The target is a heat-shock protein from Acetobacteraceae.

Target sequence: MAAGGDEDRDWQRLDKWLWCARVAKTRAECSRLVARGAVRLNRQPVDKPHARIRPGDVMTLALGGPERGTVKVWRVLSLALRRGPAPEARALYEDLTRPASAEAAPPQVPPQAPPAEP

Starting minibinder sequence: QLTYEEYEEVADRYPPEYVAFYRRELIRFLERMGFDPEELRRMSLDELMDLAFDRNPELFDRFEYEIKRRFYREYVRRRRQ

Structure prediction before any mutation:
Amino acid sequence: MAAGGDEDRDWQRLDKWLWCARVAKTRAECSRLVARGAVRLNRQPVDKPHARIRPGDVMTLALGGPERGTVKVWRVLSLALRRGPAPEARALYEDLTRPASAEAAPPQVPPQAPPAEP
Amino acid sequence: QLTYEEYEEVADRYPPEYVAFYRRELIRFLERMGFDPEELRRMSLDELMDLAFDRNPELFDRFEYEIKRRFYREYVRRRRQ
Repeated sequence: MAAGGDEDRDWQRLDKWLWCARVAKTRAECSRLVARGAVRLNRQPVDKPHARIRPGDVMTLALGGPERGTVKVWRVLSLALRRGPAPEARALYEDLTRPASAEAAPPQVPPQAPPAEP
Repeated sequence: QLTYEEYEEVADRYPPEYVAFYRRELIRFLERMGFDPEELRRMSLDELMDLAFDRNPELFDRFEYEIKRRFYREYVRRRRQ
């Protein structure tokens, strides 16, 4: 944790985070991927590349298009310092693509879905 | 073009001087685009990167490639000393 004079945001732009997570080679490609509707955040569709993302958010990525693509479900573990090598990128998220153990058997409680507030 | 191996090598060596070098070069890049350097120095690295990307995404992506290549060359040169 640096003690610099720079402001530390608790959020990061979605397009930058995807680029740092190595979803695409350039940030511009990641921005276009978001604009085309390939990403959901906390189950809500997102089409703004500058959408704010925070640790704990859950995203759904539709990669490779609707016919040939795969769907990935990731939990954001941390914001990205930079676009680093693949191991650093993989540390930014937790892959939940088949999250049966993490979500399938919650305790009996009132709705656990993140609130969808207007 | 920066090869994948060259990129990996730079990424594995990110001492404090890399971050300072990157920030300084990004501010110079933005100055050439017409931004006020005093305002830029008050901004965080994230804010500077977002500003540069929004101004010209393709030029930002090119800046990224070039700055990492430059740092690698300087870093290797100084190690020979």

All structures and binding outcomes described here are computed, not measured.

## Candidate 1: V19R

V19R, in the binder's helix 2, seems to enhance predicted affinity over the starting design. Neither valine nor arginine keeps a stable contact with the target, so the interface does not explain the gain. This candidate becomes the template, the best design so far, on which the next mutation is made.

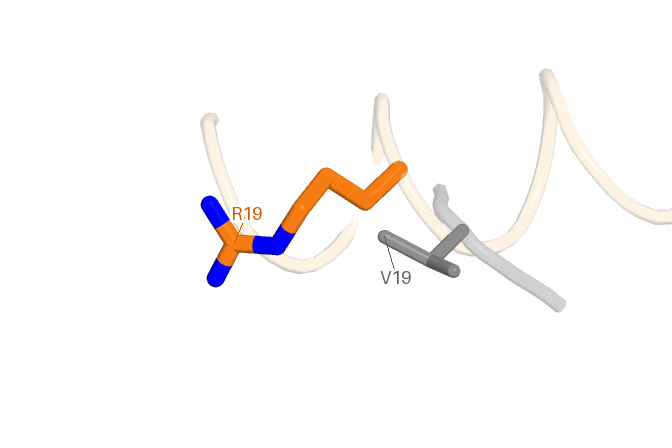
Binder mutation V19R, with no target residue near enough to draw; close-ups show the old side chain in gray, the new one in orange and target residues in blue. Each close-up shows one of several predicted models, with close polar atoms joined by dashes; a bond that most other predictions lack is treated as absent in the text.

## Candidate 2: E64Q

Mutation E64Q, in helix 5, gives a large predicted affinity loss. Glutamine rests against target W19 just as glutamate does, while binder E8 gains a salt bridge to target R83 and binder D12 meets target G84. These contacts do not account for the loss. Since the two side chains are similar in shape, the negative charge may be what matters. The template keeps E64.

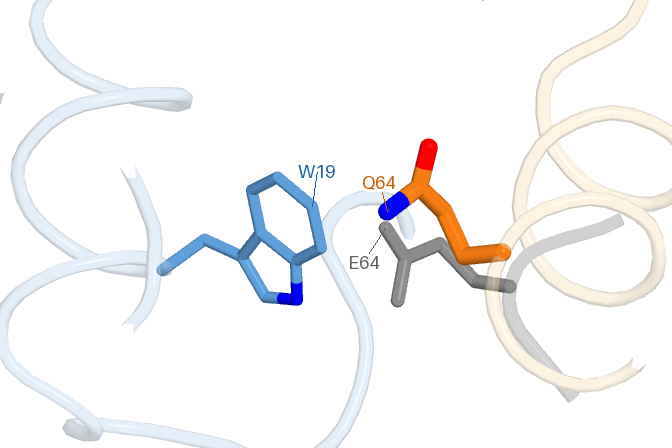
Binder mutation E64Q beside target W19.

## Candidate 3: M49E

Set against the template, the M49E candidate shows inferior predicted binding. In helix 4, methionine lies against target K16 and W19. Glutamate forms a salt bridge with that lysine but leaves the tryptophan. The binder shifts, pairing its E58 with target R32 and drawing its F60 away from target R27. The new charge pairs apparently cannot replace the hydrophobic packing, and M49 stays.

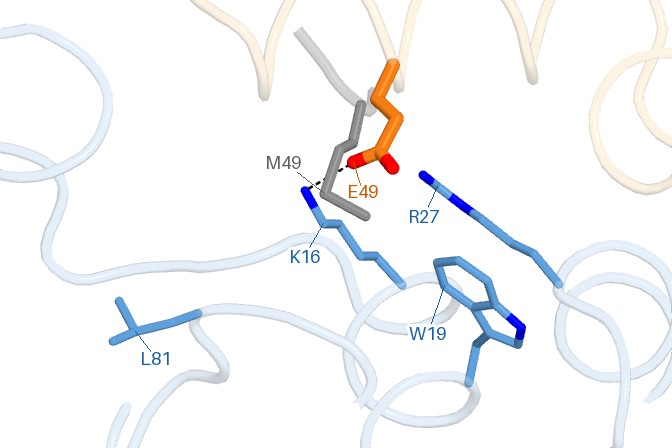
Binder mutation M49E with target K16, W19, R27 and L81.

## Candidate 4: D46S

Swapped into the template, D46S boosts predicted binding. The helix 4 aspartate forms salt bridges with target R9 and K16, whereas serine makes a hydrogen bond to K16. One possible reading is that a small neutral group engages the lysine at a lower cost in shedding water than a carboxylate does. S46 is carried forward.

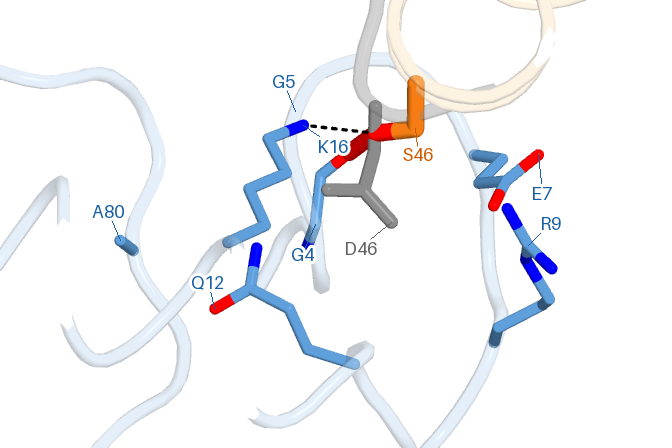
Binder mutation D46S among target residues including E7, R9, Q12 and K16.

## Candidate 5: D12H

D12H, in helix 1, seems to leave predicted affinity intact. Histidine gives up aspartate's salt bridge to target R82, keeps the contact with P85 and adds one with G84 in the same target loop. Broader packing plausibly offsets the lost charge pair. The template is unchanged.

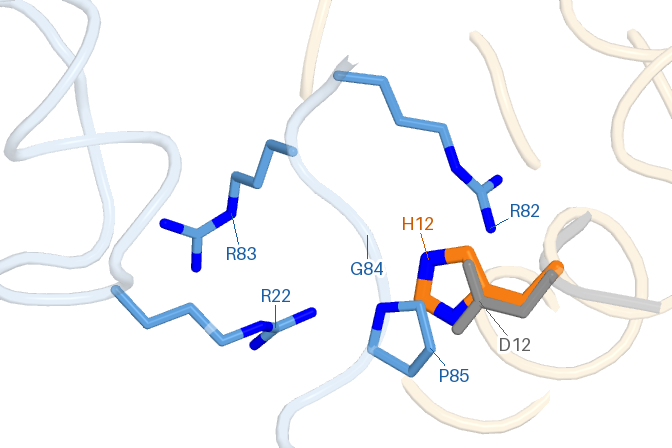
Binder mutation D12H, with the old binder laid onto the new pose, near target R22, R82, R83, G84 and P85.

## Candidate 6: F53L

Mutation F53L leads to a steep predicted affinity loss. From helix 4, phenylalanine covers target R27, A28 and S31. With leucine, the binder cannot be placed reliably, so there are no new contacts to interpret. Leucine is also hydrophobic, which suggests that this patch needs the reach or flat face of a ring. F53 remains.

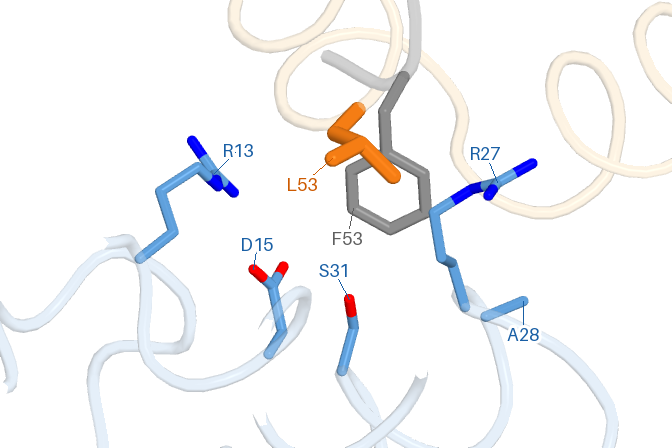
Binder mutation F53L with target R13, D15, R27, A28 and S31.

## Candidate 7: F53R

Compared with the template, the F53R candidate is predicted to be far inferior at binding. Again, the modelled arrangement is too uncertain to read. Arginine removes the ring that covers target R27, A28 and S31, and its positive charge may be unwelcome near target R13 and R27. The mutation is dropped.

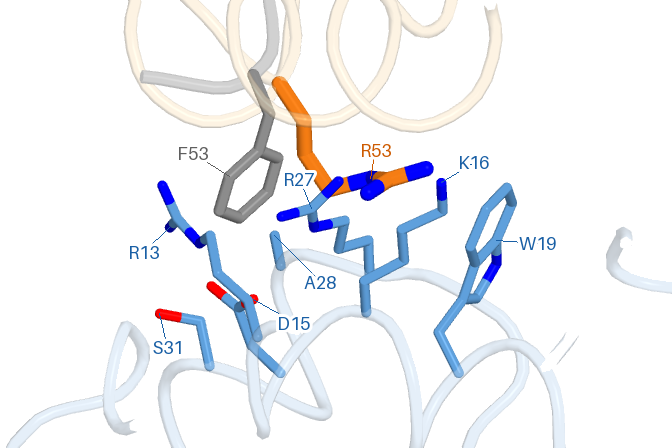
Binder mutation F53R, with the variant laid onto the earlier design's pose, near target residues including R13, R27, A28 and S31.

## Candidate 8: Y65E

Introduced into the template, Y65E impairs predicted binding. Neither side chain at this helix 5 position engages the target consistently. Binder D12 loses its salt bridge to target R82, but D12H gives that up without apparent cost, so the contacts leave the cause unclear. Y65 is retained.

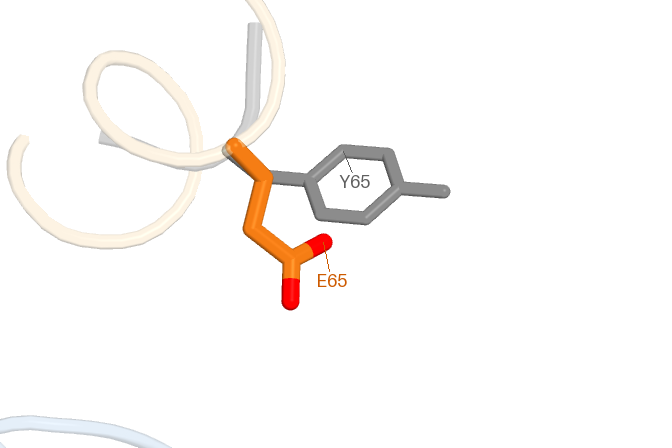
Binder mutation Y65E, with no target residue close enough to be shown.

## Candidate 9: D12W

D12W appears to enhance predicted affinity. In place of aspartate's salt bridge to target R82 and contact with P85, tryptophan spreads across target R82, G84 and P85. Binder Y18 and Y22 also come to rest on target M1. A broad indole ring likely suits the surface offered by an arginine side chain, a glycine backbone and a proline ring. W12 joins R19 and S46 in the template.

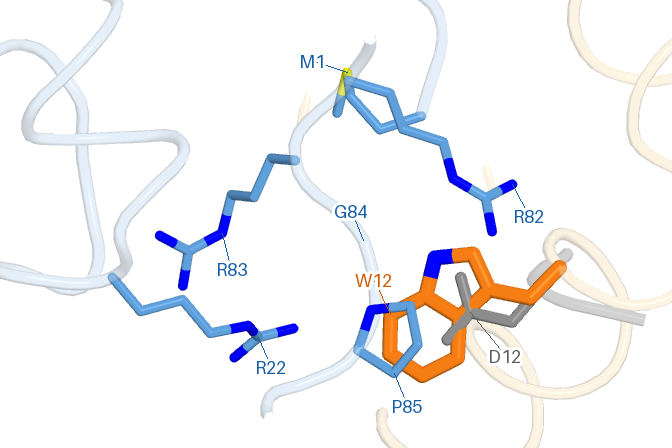
Binder mutation D12W with target M1, R22 and the loop from R82 to P85.

## Candidate 10: P57M

Mutation P57M, in helix 5, brings a large predicted affinity loss. Proline only grazes target A28, while methionine presses against it and the binder moves. Binder Y14 picks up target R82, but binder W12 loses target G84, and binder Y18 and Y22 leave target M1. The longer side chain may crowd this spot, or proline's rigid backbone may help position the helix. P57 stays.

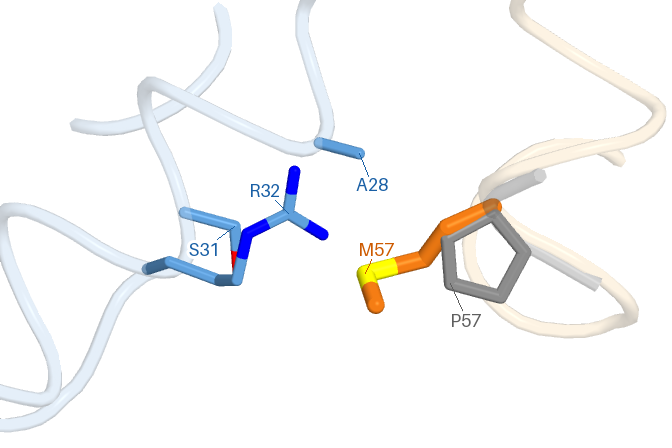
Binder mutation P57M facing target A28, S31 and R32.

## Candidate 11: E64L

Weighed against the template, the E64L candidate has far inferior predicted binding. Leucine still contacts target W19, but the binder repositions and its F60 loses target W19 and R27. Both a polar and a hydrophobic replacement now fare badly despite touching the tryptophan. This points to a role for the carboxylate, perhaps in complementing the positively charged target surface, although it shows no salt bridge to the target. The template keeps E64.

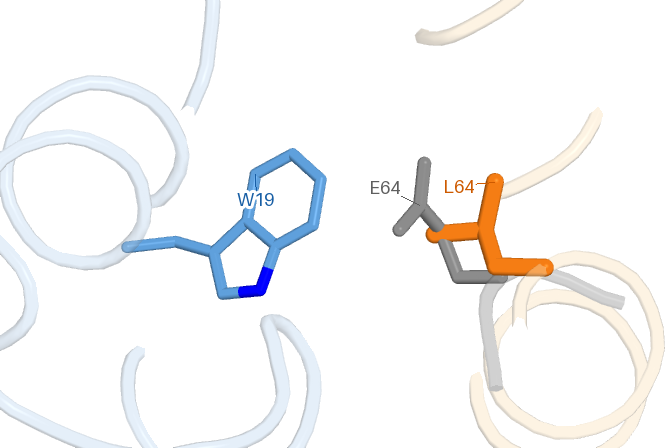
Binder mutation E64L beside target W19, with the old binder laid onto the new pose.

## Candidate 12: S46M

Placed in the template, S46M weakens predicted binding. Methionine trades serine's hydrogen bond to target K16 for packing against target D6 and R9. Binder S44 gains a hydrogen bond to target D6, while binder Y18 and Y22 lose target M1. Serine's advantage over both aspartate and methionine suggests that a small, neutral partner for the lysine fits best. S46 is kept.

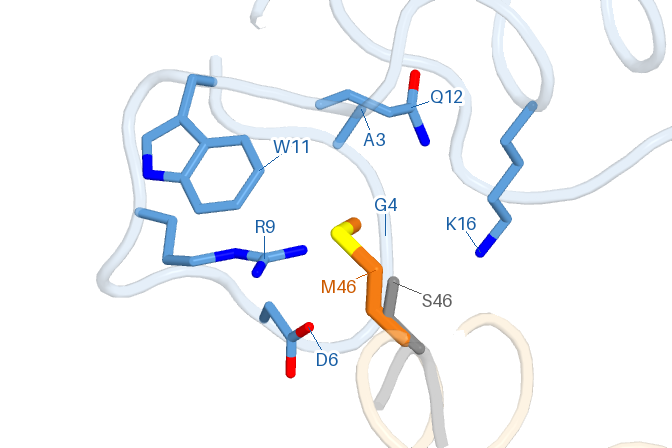
Binder mutation S46M among target residues including D6, R9 and K16.

## Candidate 13: S44N

S44N, in a binder loop, seems to leave predicted affinity about where it is. Serine has no lasting target contact, and asparagine merely brushes target G5. Binder Y18 and Y22 lose target M1 without an evident penalty, so those contacts probably contribute little. The mutation is not carried forward.

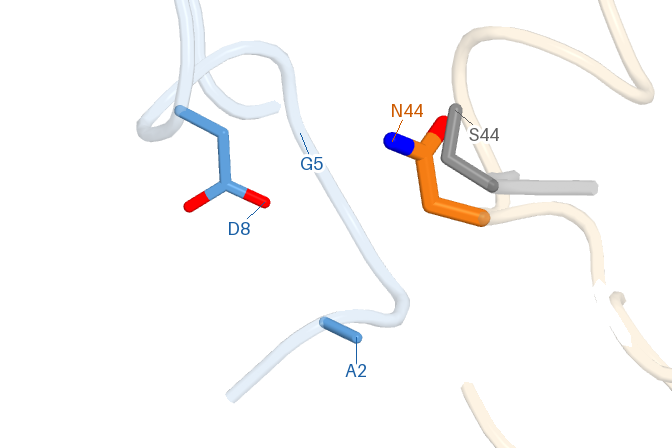
Binder mutation S44N near target A2, G5 and D8.

## Candidate 14: W12Q

Mutation W12Q results in a predicted affinity loss. Glutamine keeps the contact with target P85 but lacks tryptophan's coverage of target R82 and G84, and binder Y18 separates from target M1. Together with the aspartate and histidine results, this suggests that the target loop rewards a large aromatic surface. W12 remains.

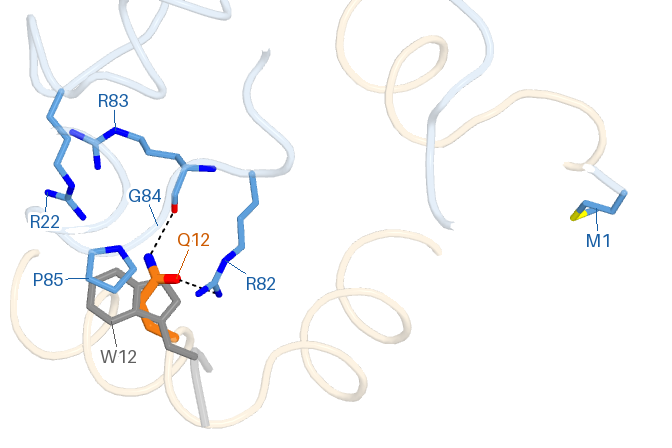
Binder mutation W12Q with target M1, R22 and the loop from R82 to P85.

## Candidate 15: E47K

Next to the template, the E47K candidate is essentially indistinguishable in predicted binding. The helix 4 glutamate makes no persistent target contact, and lysine only skims target E7. Tolerance of a charge reversal fits a position at the edge of the interface. The template is unchanged.

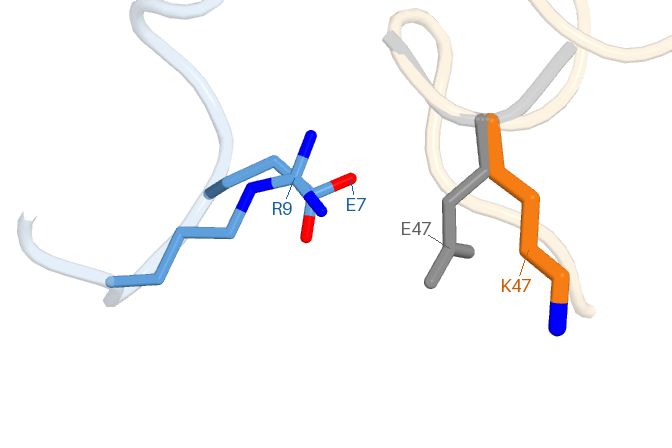
Binder mutation E47K near target E7 and R9.

## Candidate 16: F53Y

Substituted into the template, F53Y impairs predicted binding. Like phenylalanine, tyrosine lies against target R27 and A28, and it adds hydrogen bonds to target S31 and the backbone of R27. However, the binder shifts, its F60 loses target R27, and its Y18 and Y22 lose target M1. Making room for the hydroxyl may cost more than the hydrogen bonds return. F53 is retained.

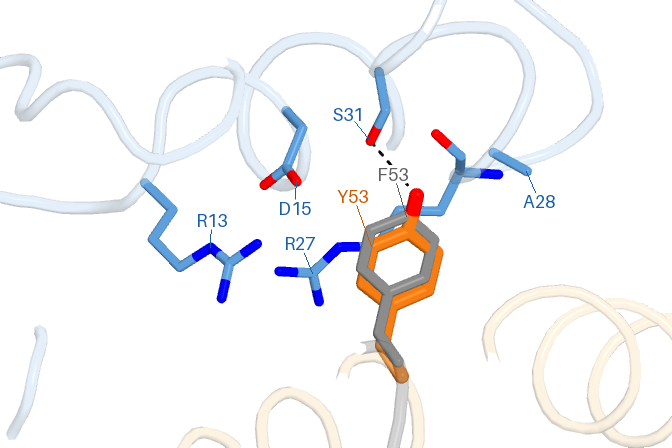
Binder mutation F53Y with target R13, D15, R27, A28 and S31.

## The resulting design and what the target wants

The best design overall is candidate 9, which carries D12W, V19R and D46S. It is predicted to bind far better than the starting design, and its interface is modelled with confidence.

Final sequence: QLTYEEYEEVAWRYPPEYRAFYRRELIRFLERMGFDPEELRRMSLSELMDLAFDRNPELFDRFEYEIKRRFYREYVRRRRQ

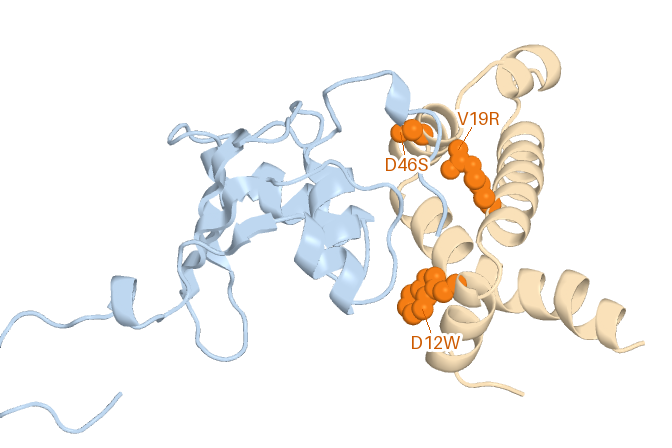
The whole final complex, with the target in pale blue, the binder in pale orange and the mutated binder side chains W12, R19 and S46 as orange spheres.

The predictions favor a hydrophobic center bordered by acidic residues. At the center, binder M49 and F60 meet target W19, and binder F53 covers target R27, A28 and S31. Around it, binder D50, D54 and E58 pair with target R27, R13 and R32 respectively, and binder D61 hydrogen-bonds to the target backbone at R27 and A28. These acidic residues and F60 are untested by mutation, so their roles rest on modelled contacts alone.

Among the tested binder positions, the predictions favor phenylalanine at 53, methionine at 49, proline at 57, glutamate at 64, a small hydrogen-bonding serine at 46 and a broad tryptophan ring at 12. Arginine at 19 and tyrosine at 65 are preferred for reasons the contacts do not reveal, while 44 and 47 tolerate the changes tried. The predictions argue against removing or hydroxylating the ring at 53, neutralizing 64, placing glutamate at 49 or 65, and putting a long methionine at 46 or 57, even where the change adds a salt bridge or hydrogen bond.